# Designing a Helical Minibinder Against a CheC-like Protein

The target is a CheC-like protein domain-containing protein from Tunicatimonas. The binder is a minibinder of 73 residues, built mainly from two helices. Every structure and every outcome below was computed with a predictive model; nothing was measured at the bench.

Target sequence: MNVLTSTEQKVAQEMINAGYTNAAQSFSGIAQQQVTIQTSTLEIATESSDQLNLAKEGDLRLVTTEIMGEMKGKSYLLLNESECEAIYQACLPPGGSAESRKVMGEAVIKEIDNIISAAVITEFSNRFQVSIFGDVPYLFDGPEAEISRIIQADFADNAETGCYLFANTYFAFENNTKLQPQFFWKLPSDFLQRIKEYAQKASAVS

Starting binder sequence: MSEKSKEMLRAALEAAIKLLAGGVEEIDEALEKAREDPDSEDSREDIEFIITFKPMMRRLFLKRMEEIERRLQ

Folding the sequences together gives this model.
């Protein structure tokens, strides 16, 4: 299994950060306030079972986006109920029954996933020069155990060794509300090689 | 623009259209349900809530699709 050098790791990190930075502008439009999206240090794994750590409890919302085209993959946005409610407070008008707020809120959460996943996929597309796009997001809701099983099944359903990107993701709003959703990626096994090749080209052009 | 790049942008546009159509359908179904019991205070609040929300979401979706279409030019 290939391991990234420190320089190559920084390239992968910068690629993800660029996507999240671009997504934050569109997210700010939905929330009608400044929103920033930051990540912790990116953790890259080649074995799924040891790296999946859901740091969330209770009823969860999982939004997935499949990467289609010349590079396959999948993104995962994971929120707990309090994080969803904070997003609803920021993005929905006041009022509405619990049922109506859930329906409208889930539409917002799917759009947020689409904004973030599309921005990162665009960075992959441009830097790797591959024709890819994100498919229509799918939303699951349920207890942690069921959501964990869905993710574990996705991670196990791979004919080749995968590459998995994990980081803590931080949404920060103007009112000092801070959320820590999980946003992680399942990518094809050749992703590490694509990073290495991009990093070489980038250093040569300087 | 390369043909692969144009193909990707068309696929992205198609996905964005499907997301909007699905979201609008869900919003319209919620509005239709609220209108089935119009005398309820909860239903009146839901109607006002959904009517306020729907055009905001449509503008955001349409703005994204417009950006993709512009890049296809």
């Amino acid at each position: 299994m290939n391991v990234l050098t420190s320089t190559e790791q920084k390239v992968a990190q910068e690629m993800i950060n660029a996507g999240y930075t671009n997504a934050a502008q569109s997210f700010s439009g939905i929330a009608q306030q400044q929103v920033t999206i930051q990540t912790s240090t990116l953790e890259i794994a080649t074995e799924s079972s040891d790296q999946l750590n859901l740091a969330k409890e209770g009823d969860l919302r999982l939004v997935t986006t499949e990467i289609m085209g010349e590079m396959k993959g999948k993104s995962y946005l994971l929120l707990n109920e309090s994080e969803c409610e904070a997003i609803y407070q920021a993005c929905l008008p006041p009022g509405g029954s619990a049922e109506s707020r859930k329906v409208m809120g889930e539409a917002v959460i799917k759009e947020i996933d689409n904004i973030i996943s599309a921005a990162v996929i665009t960075e992959f597309s441009n830097r790797f020069q591959v024709s890819i796009f994100g498919d229509v997001p799918y939303l699951f809701d349920g207890p942690e155990a069921e959501i964990s099983r869905i993710i574990q099944a996705d991670f196990a359903d791979n004919a080749e060794t995968g590459c998995y990107l994990f980081a803590n993701t931080y949404f920060a709003f103007e009112n000092n509300t801070k959320l820590q959703p999980q946003f992680f990626w399942k990518l094809p096994s050749d992703f590490l090689q694509r990073i290495k090749e991009y990093a070489q080209k980038a250093s040569a052009v300087s | 623009m390369s043909e692969k790049s144009k193909e990707m942008l068309r696929a992205a546009l198609e996905a964005a259209i499907k997301l909007l159509a699905g979201g609008v359908e869900e919003i319209d179904e919620a509005l239709e349900k609220a209108r089935e019991d119009p005398d309820s205070e909860d239903s009146r609040e839901d109607i006002e809530f959904i009517i306020t929300f729907k055009p905001m979401m449509r503008r955001l979706f349409l703005k994204r699709m417009e950006e993709i279409e512009r890049r296809l030019q």

The site poses a mixed chemical problem. Target helices offer greasy side chains such as M104, A107 and V108, but charged ones, E99, K110 and E111, lie among them. Next to these runs a loop, L92 to S97, rich in proline and glycine, where much of the available chemistry is backbone. At another edge, the strand residues I132 and F133 sit near polar T122, S125 and S131. A binder has to satisfy greasy, charged and polar neighbours at once.

## Step 1: E26->K + A30->E + D42->S

The first baseline was the starting design. Two edits fell on the binder's helix 1: E26->K reversed a charge, and A30->E replaced a small side chain with an acid. The third, D42->S on helix 2, removed a charge. The model could not place the starting design reliably, so there are no trustworthy old contacts to describe.

The trio is predicted to improve binding, and it became the baseline. In the new model, E30 lay against target V103 and M104, K26 only grazed V103, and S42 had no lasting contact with the target. Without a reliable earlier pose, the contacts cannot explain the gain or divide it among the three edits.

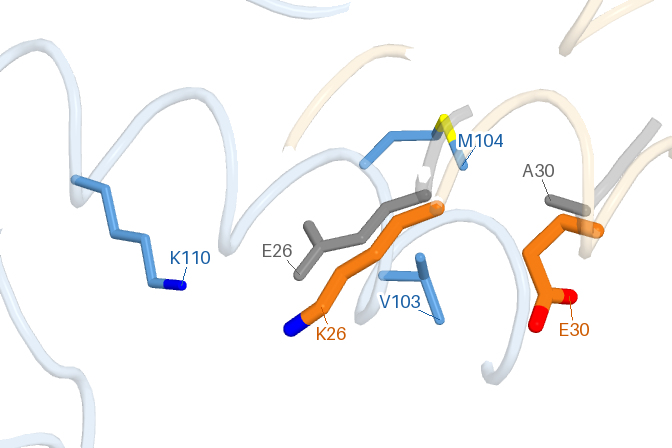
Close-up of E26->K and A30->E, with the old side chains in gray, the new ones in orange and target residues V103, M104 and K110 in blue. The close-ups each come from a single predicted structure, whose polar contacts are dashed; some don't hold up in repeat predictions, and the text doesn't count them.

## Step 2: A12->K

A12 sits on helix 1, where its small methyl group lightly touched target F133. The edit put a long, positively charged side chain there.

It scores far below the baseline, a large predicted loss, and was dropped. The model no longer gave K12 a dependable position against the target. A likely reason is that a full charge is poorly suited to a spot beside an aromatic ring.

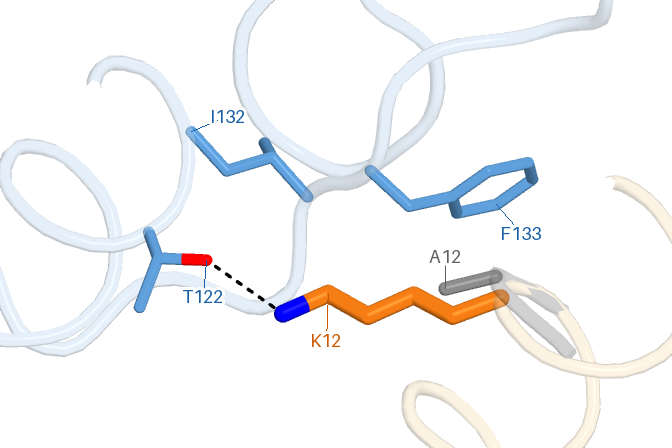
Close-up of A12->K with target residues T122, I132 and F133.

## Step 3: F49->V

F49, on helix 2, spread across the target's loop and the neighbouring helix, touching L92, P93, G95, G96, S100, R101 and M104. Valine is much smaller and has no ring.

The edit is predicted to be beneficial, and the design with V49 became the baseline. V49 kept P93, G95 and M104 and gave up the rest. Nearby, binder E45 now rested on G95 and hydrogen-bonded to the backbone of G96, and L19 reached V136, while I27 and E30 lost M104. Perhaps the smaller side chain made room for E45 to approach the loop.

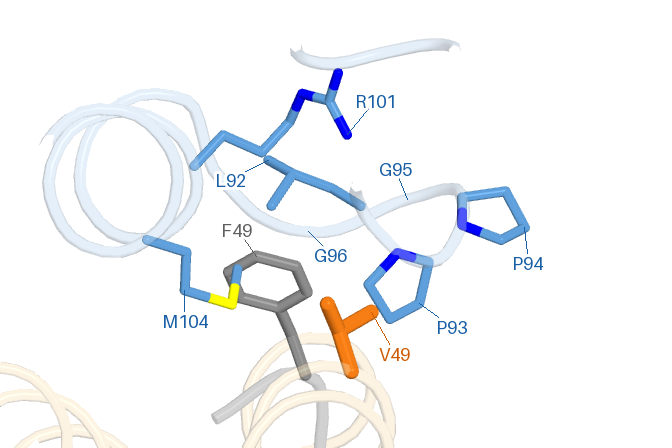
Close-up of F49->V with target residues L92, P93, P94, G95, G96, R101 and M104.

## Step 4: M8->D + L19->A

Both edits were on helix 1. M8 lay against target S131 and F133. L19 filled a larger space, in contact with K110, E111, N114, V136 and P137. One edit introduced an acid, and the other cut a greasy side chain to a stub.

Together they are predicted to impair binding severely, so the baseline stood. D8 made only a glancing contact with G69, and A19 kept V136 alone. Contacts from K4 to E70, A15 to D135 and K18 to V136 also disappeared, though R71 gained a hydrogen bond to S125. Losing greasy surface at two places probably hurt, but the pair does not show which edit mattered more.

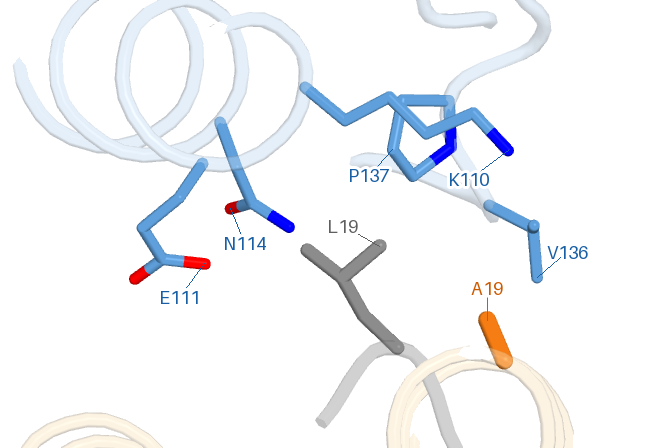
Close-up of L19->A with target residues K110, E111, N114, V136 and P137.

## Step 5: K26->L

K26, near the end of helix 1, had only a slight contact with target V103. Leucine exchanged its charge for a greasy side chain.

The edit is predicted to be neutral, and the baseline was kept. L26 grazed V103 just as lightly. The position probably lies too far out for its chemistry to count for much.

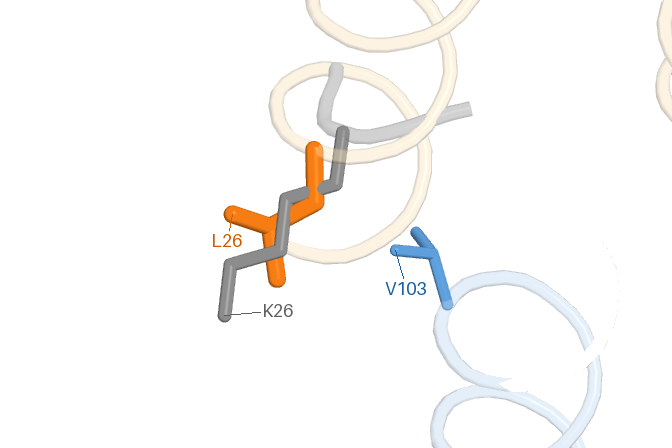
Close-up of K26->L with target residue V103.

## Step 6: D46->E + F53->Y

On helix 2, D46 hydrogen-bonded to the backbone of target S97 and to the side chains of S97 and S100. F53 sat among L92, P93, M104 and V108. The first edit lengthened an acid by one carbon; the second added a hydroxyl to an aromatic ring.

A large predicted loss followed, and neither edit was carried forward. E46 reproduced the old contacts of D46. Y53 held on to P93 and M104 but lost L92 and V108, and E45 let go of G95 and G96. The added polar group may be unwelcome among greasy neighbours, although the two edits were never separated.

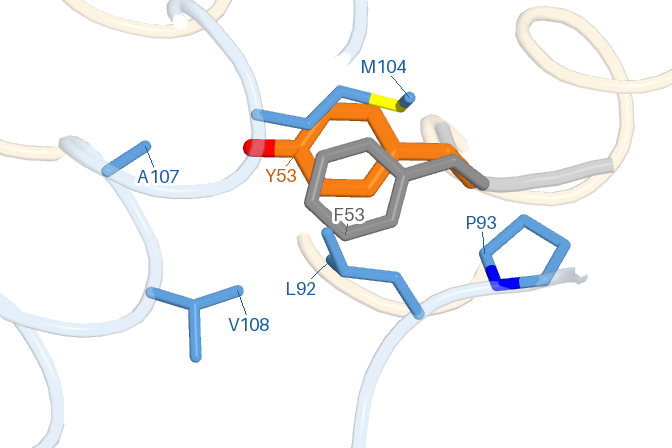
Close-up of F53->Y with target residues L92, P93, M104, A107 and V108.

## Step 7: E30->P

E30, on helix 1, leaned on target V103 while sitting close to E99, a residue of the same charge. Proline removed that charge, along with the flexible side chain.

Affinity is expected to fall sharply, and E30 stayed in the baseline. P30 made only slight contact with S100. Proline usually disturbs a helix, which may outweigh any relief from the like charges.

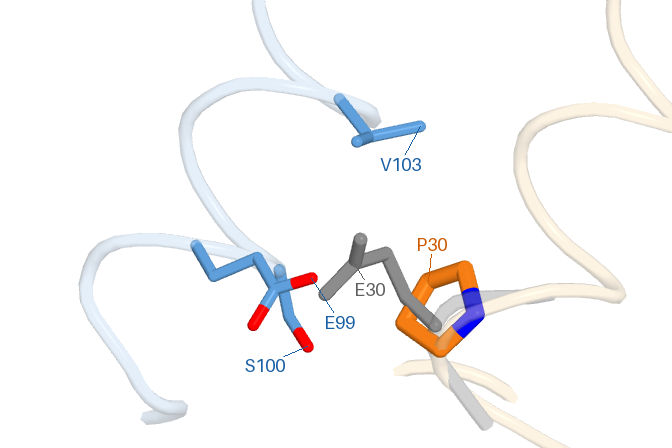
Close-up of E30->P with target residues E99, S100 and V103.

## Step 8: E30->W

The same glutamate was edited again, this time to a large aromatic side chain without charge.

This too scores far below the baseline, which was left unchanged. W30 rested on E99 and S100 but lost V103. Its bulk may simply fit badly here, since removing the like charge brought no predicted benefit in either edit.

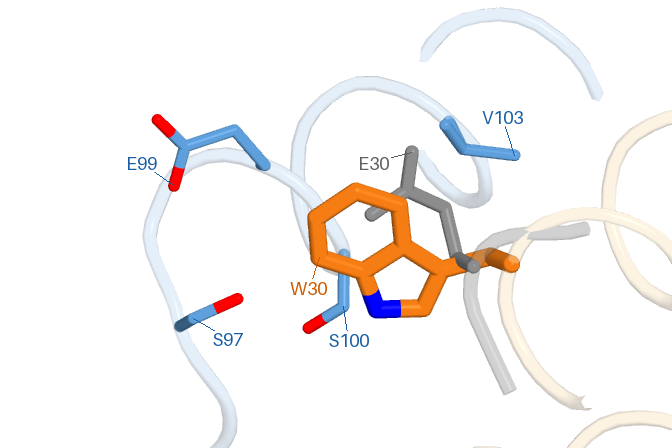
Close-up of E30->W with target residues S97, E99, S100 and V103.

## Step 9: I50->L

I50, on helix 2, lightly touched target S100 and M104. Leucine has the same number of atoms, with its branch one carbon farther out.

The edit is predicted to improve binding and was carried forward. L50 settled firmly against both S100 and M104, and F53 added A107, while E45 lost G95. The likely reason is reach: leucine's branch sits farther from the helix backbone.

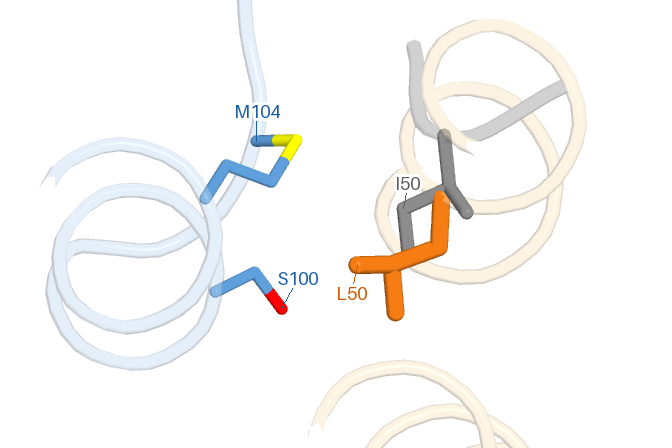
Close-up of I50->L with target residues S100 and M104.

## Step 10: G23->I + K26->L

G23, late in helix 1, had no lasting contact with the target, and K26 still only brushed V103. The pair put two greasy side chains there.

The model predicts no real change, so the baseline remained as it was. I23 reached target A107, M57 joined it there, and E45 regained G95; L26 again grazed V103. The contacts do not explain why these additions brought no gain.

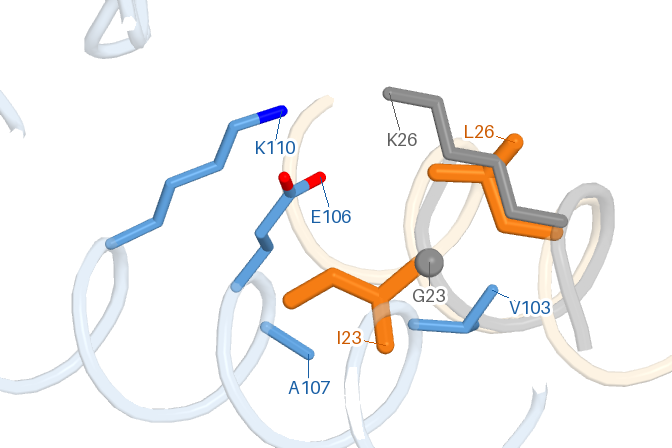
Close-up of G23->I and K26->L with target residues V103, E106, A107 and K110.

## Step 11: A12->V

By now A12 lay snugly against target F133. Valine kept the position greasy but added a branch close to the helix backbone.

A predicted loss resulted, plain but less severe than with lysine, and A12 was retained. V12 only skimmed F133. M8 lost S131 and F133, and F61 lost E111, though E45 gained G95. The extra branch may crowd this close contact.

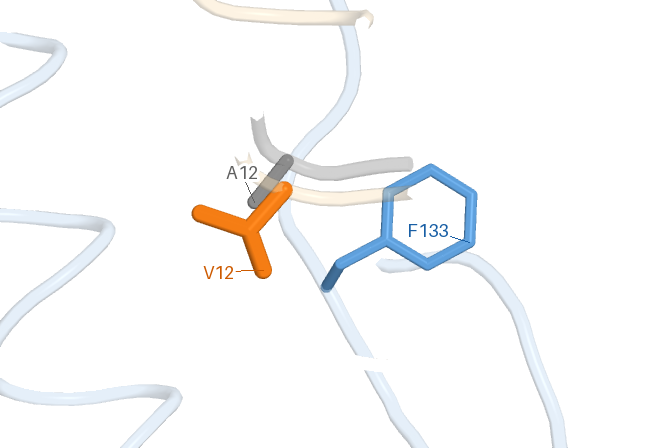
Close-up of A12->V with target residue F133.

## Step 12: G22->H + G23->I

The neighbouring glycines on helix 1 had no lasting contacts with the target. Here G23->I returned, paired with histidine at position 22 and with K26 left in place.

The pair scores above the baseline and replaced it. H22 hydrogen-bonded to target K110, and I23 lay against A107. K4 gained S131, E45 gained G95 and M57 gained A107, while L19 lost K110 and T52 lost P93. The new polar contact at K110 may have helped, but H22 was not tested alone.

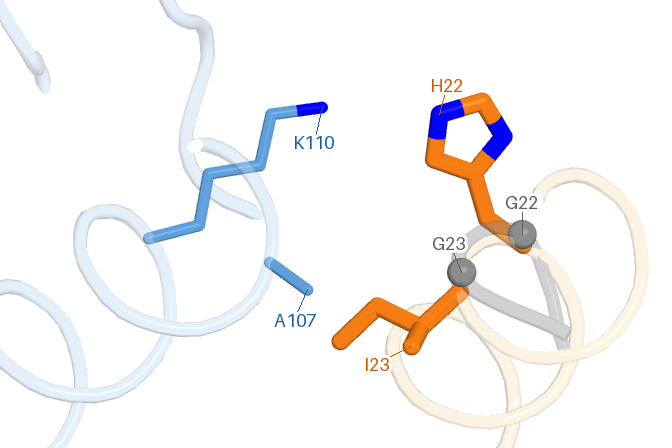
Close-up of G22->H and G23->I with target residues A107 and K110.

## Step 13: A11->G + A12->Q

Both helix 1 alanines rested on target F133. The edits removed one methyl group and replaced the other with a longer, uncharged polar side chain.

Affinity is expected to be enhanced, and both edits entered the baseline. G11 barely met F133, while Q12 hydrogen-bonded to T122. E7 gained a hydrogen bond to S131 and K4 reached V130, as S5 lost its hydrogen bonds to S131 and M8 left that residue. A neutral amide probably suits polar T122, though the share owed to G11 is unknown.

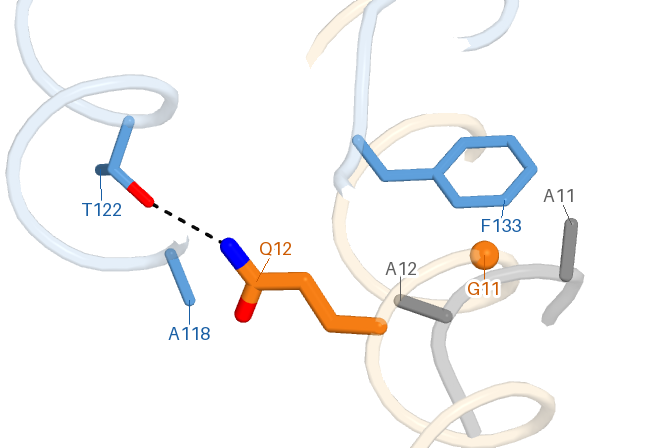
Close-up of A11->G and A12->Q with target residues A118, T122 and F133.

## Step 14: L19->V + M56->I + L60->V

L19, on helix 1, touched target K110, N114, V136 and P137. On helix 2, M56 skimmed C91 and L60 covered I30. All three edits brought in side chains branched next to the backbone.

The set is predicted to be strongly deleterious and was rejected. V19 kept only V136, I56 brushed Q32 instead of C91, and V60 held I30 while adding E111. A15 lost D135. Shorter reach at position 19 may have contributed, but the three edits cannot be told apart.

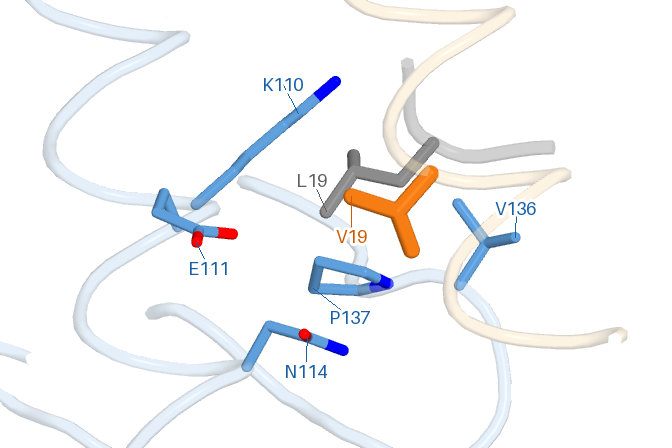
Close-up of L19->V with target residues K110, E111, N114, V136 and P137.

## Step 15: F53->L + L60->V

F53 now touched target L92, P93, M104, A107 and V108, and L60 again covered I30. Both edits kept helix 2 greasy but made its side chains smaller.

Another large predicted loss left the baseline in place. L53 lost A107 and V108, whereas V60 still met I30. Elsewhere, L19 lost V136, E30 lost E99 and D46 lost its packing against S97; T52 gained P93 and R64 gained I115. Leucine probably fills less of the space than the aromatic ring did, though L60->V may share the blame.

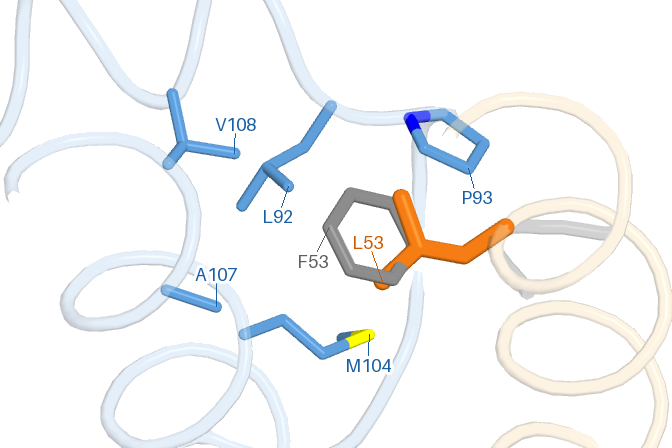
Close-up of F53->L with target residues L92, P93, M104, A107 and V108.

## Step 16: M8->H + L19->G + R64->K

M8 lay against target T122 and S125, and L19 touched K110, N114, V136 and P137. On helix 2, R64 formed a salt bridge with E111 and a hydrogen bond to N114. The edits made position 8 polar, stripped the side chain from position 19 and swapped one positive charge for another.

Together they are predicted to be neutral, and the baseline did not change. H8 kept T122 and S125 and added hydrogen bonds to T122 and the backbone of I132. G19 only brushed V136, while K64 preserved both of R64's interactions. The new polar contacts may have offset the loss at position 19.

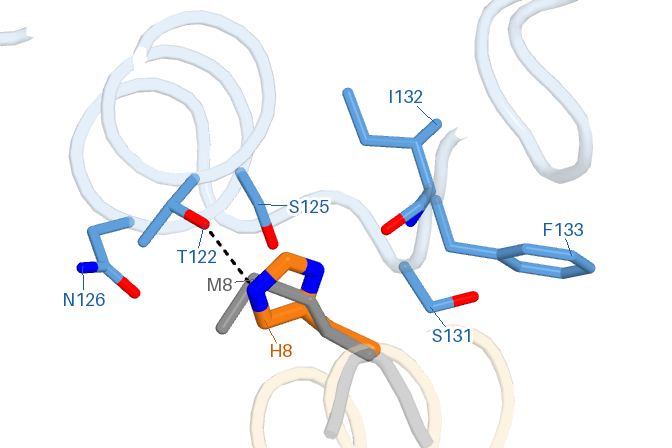
Close-up of M8->H with target residues T122, S125, N126, S131, I132 and F133.

## The final baseline

The best design overall was the one reached at Step 13, predicted to bind far better than the starting design.

Final binder sequence: MSEKSKEMLRGQLEAAIKLLAHIVEKIDEELEKAREDPDSESSREDIEVLITFKPMMRRLFLKRMEEIERRLQ

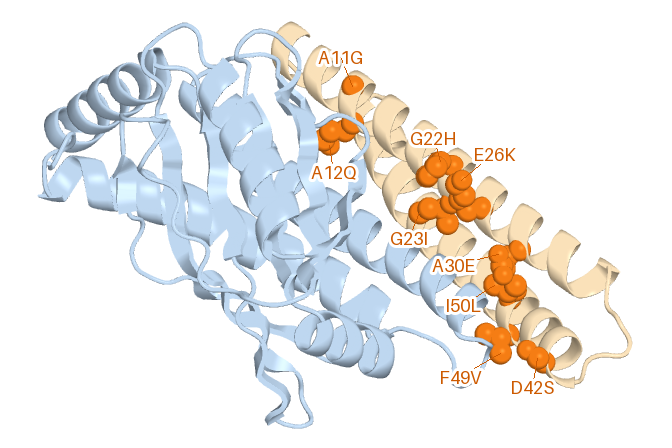
The whole final complex, with the target in pale blue, the binder in pale orange and the side chains that differ from the start shown as orange spheres.

## What this target wants from a binder

The predictions favor a greasy centre on helix 2. F53 covers target L92, P93, M104, A107 and V108, and both its tyrosine and leucine versions fell far behind, though each came with another edit. Beside it, V49 and L50 suit the M104 region, where the smaller valine outscored phenylalanine and leucine outscored isoleucine. L60 is best left alone for now, since valine there appeared only in losing combinations.

At the loop, acids suit the exposed backbone: E45 hydrogen-bonds to G96 and D46 to S97. At the far end of helix 2, a positive charge at position 64 pairs with target E111, and lysine kept the contacts of arginine.

On helix 1, position 12 favors a neutral polar side chain near T122; lysine and valine are best avoided. Position 30 favors glutamate over proline or tryptophan, despite nearby E99. H22 and I23 work as a pair, reaching K110 and A107. Position 8 looks unsuited to an acid but may accept histidine, and position 19 remains uncertain, because its trimmed versions both lost and broke even in mixed company. Position 26 appears to matter little.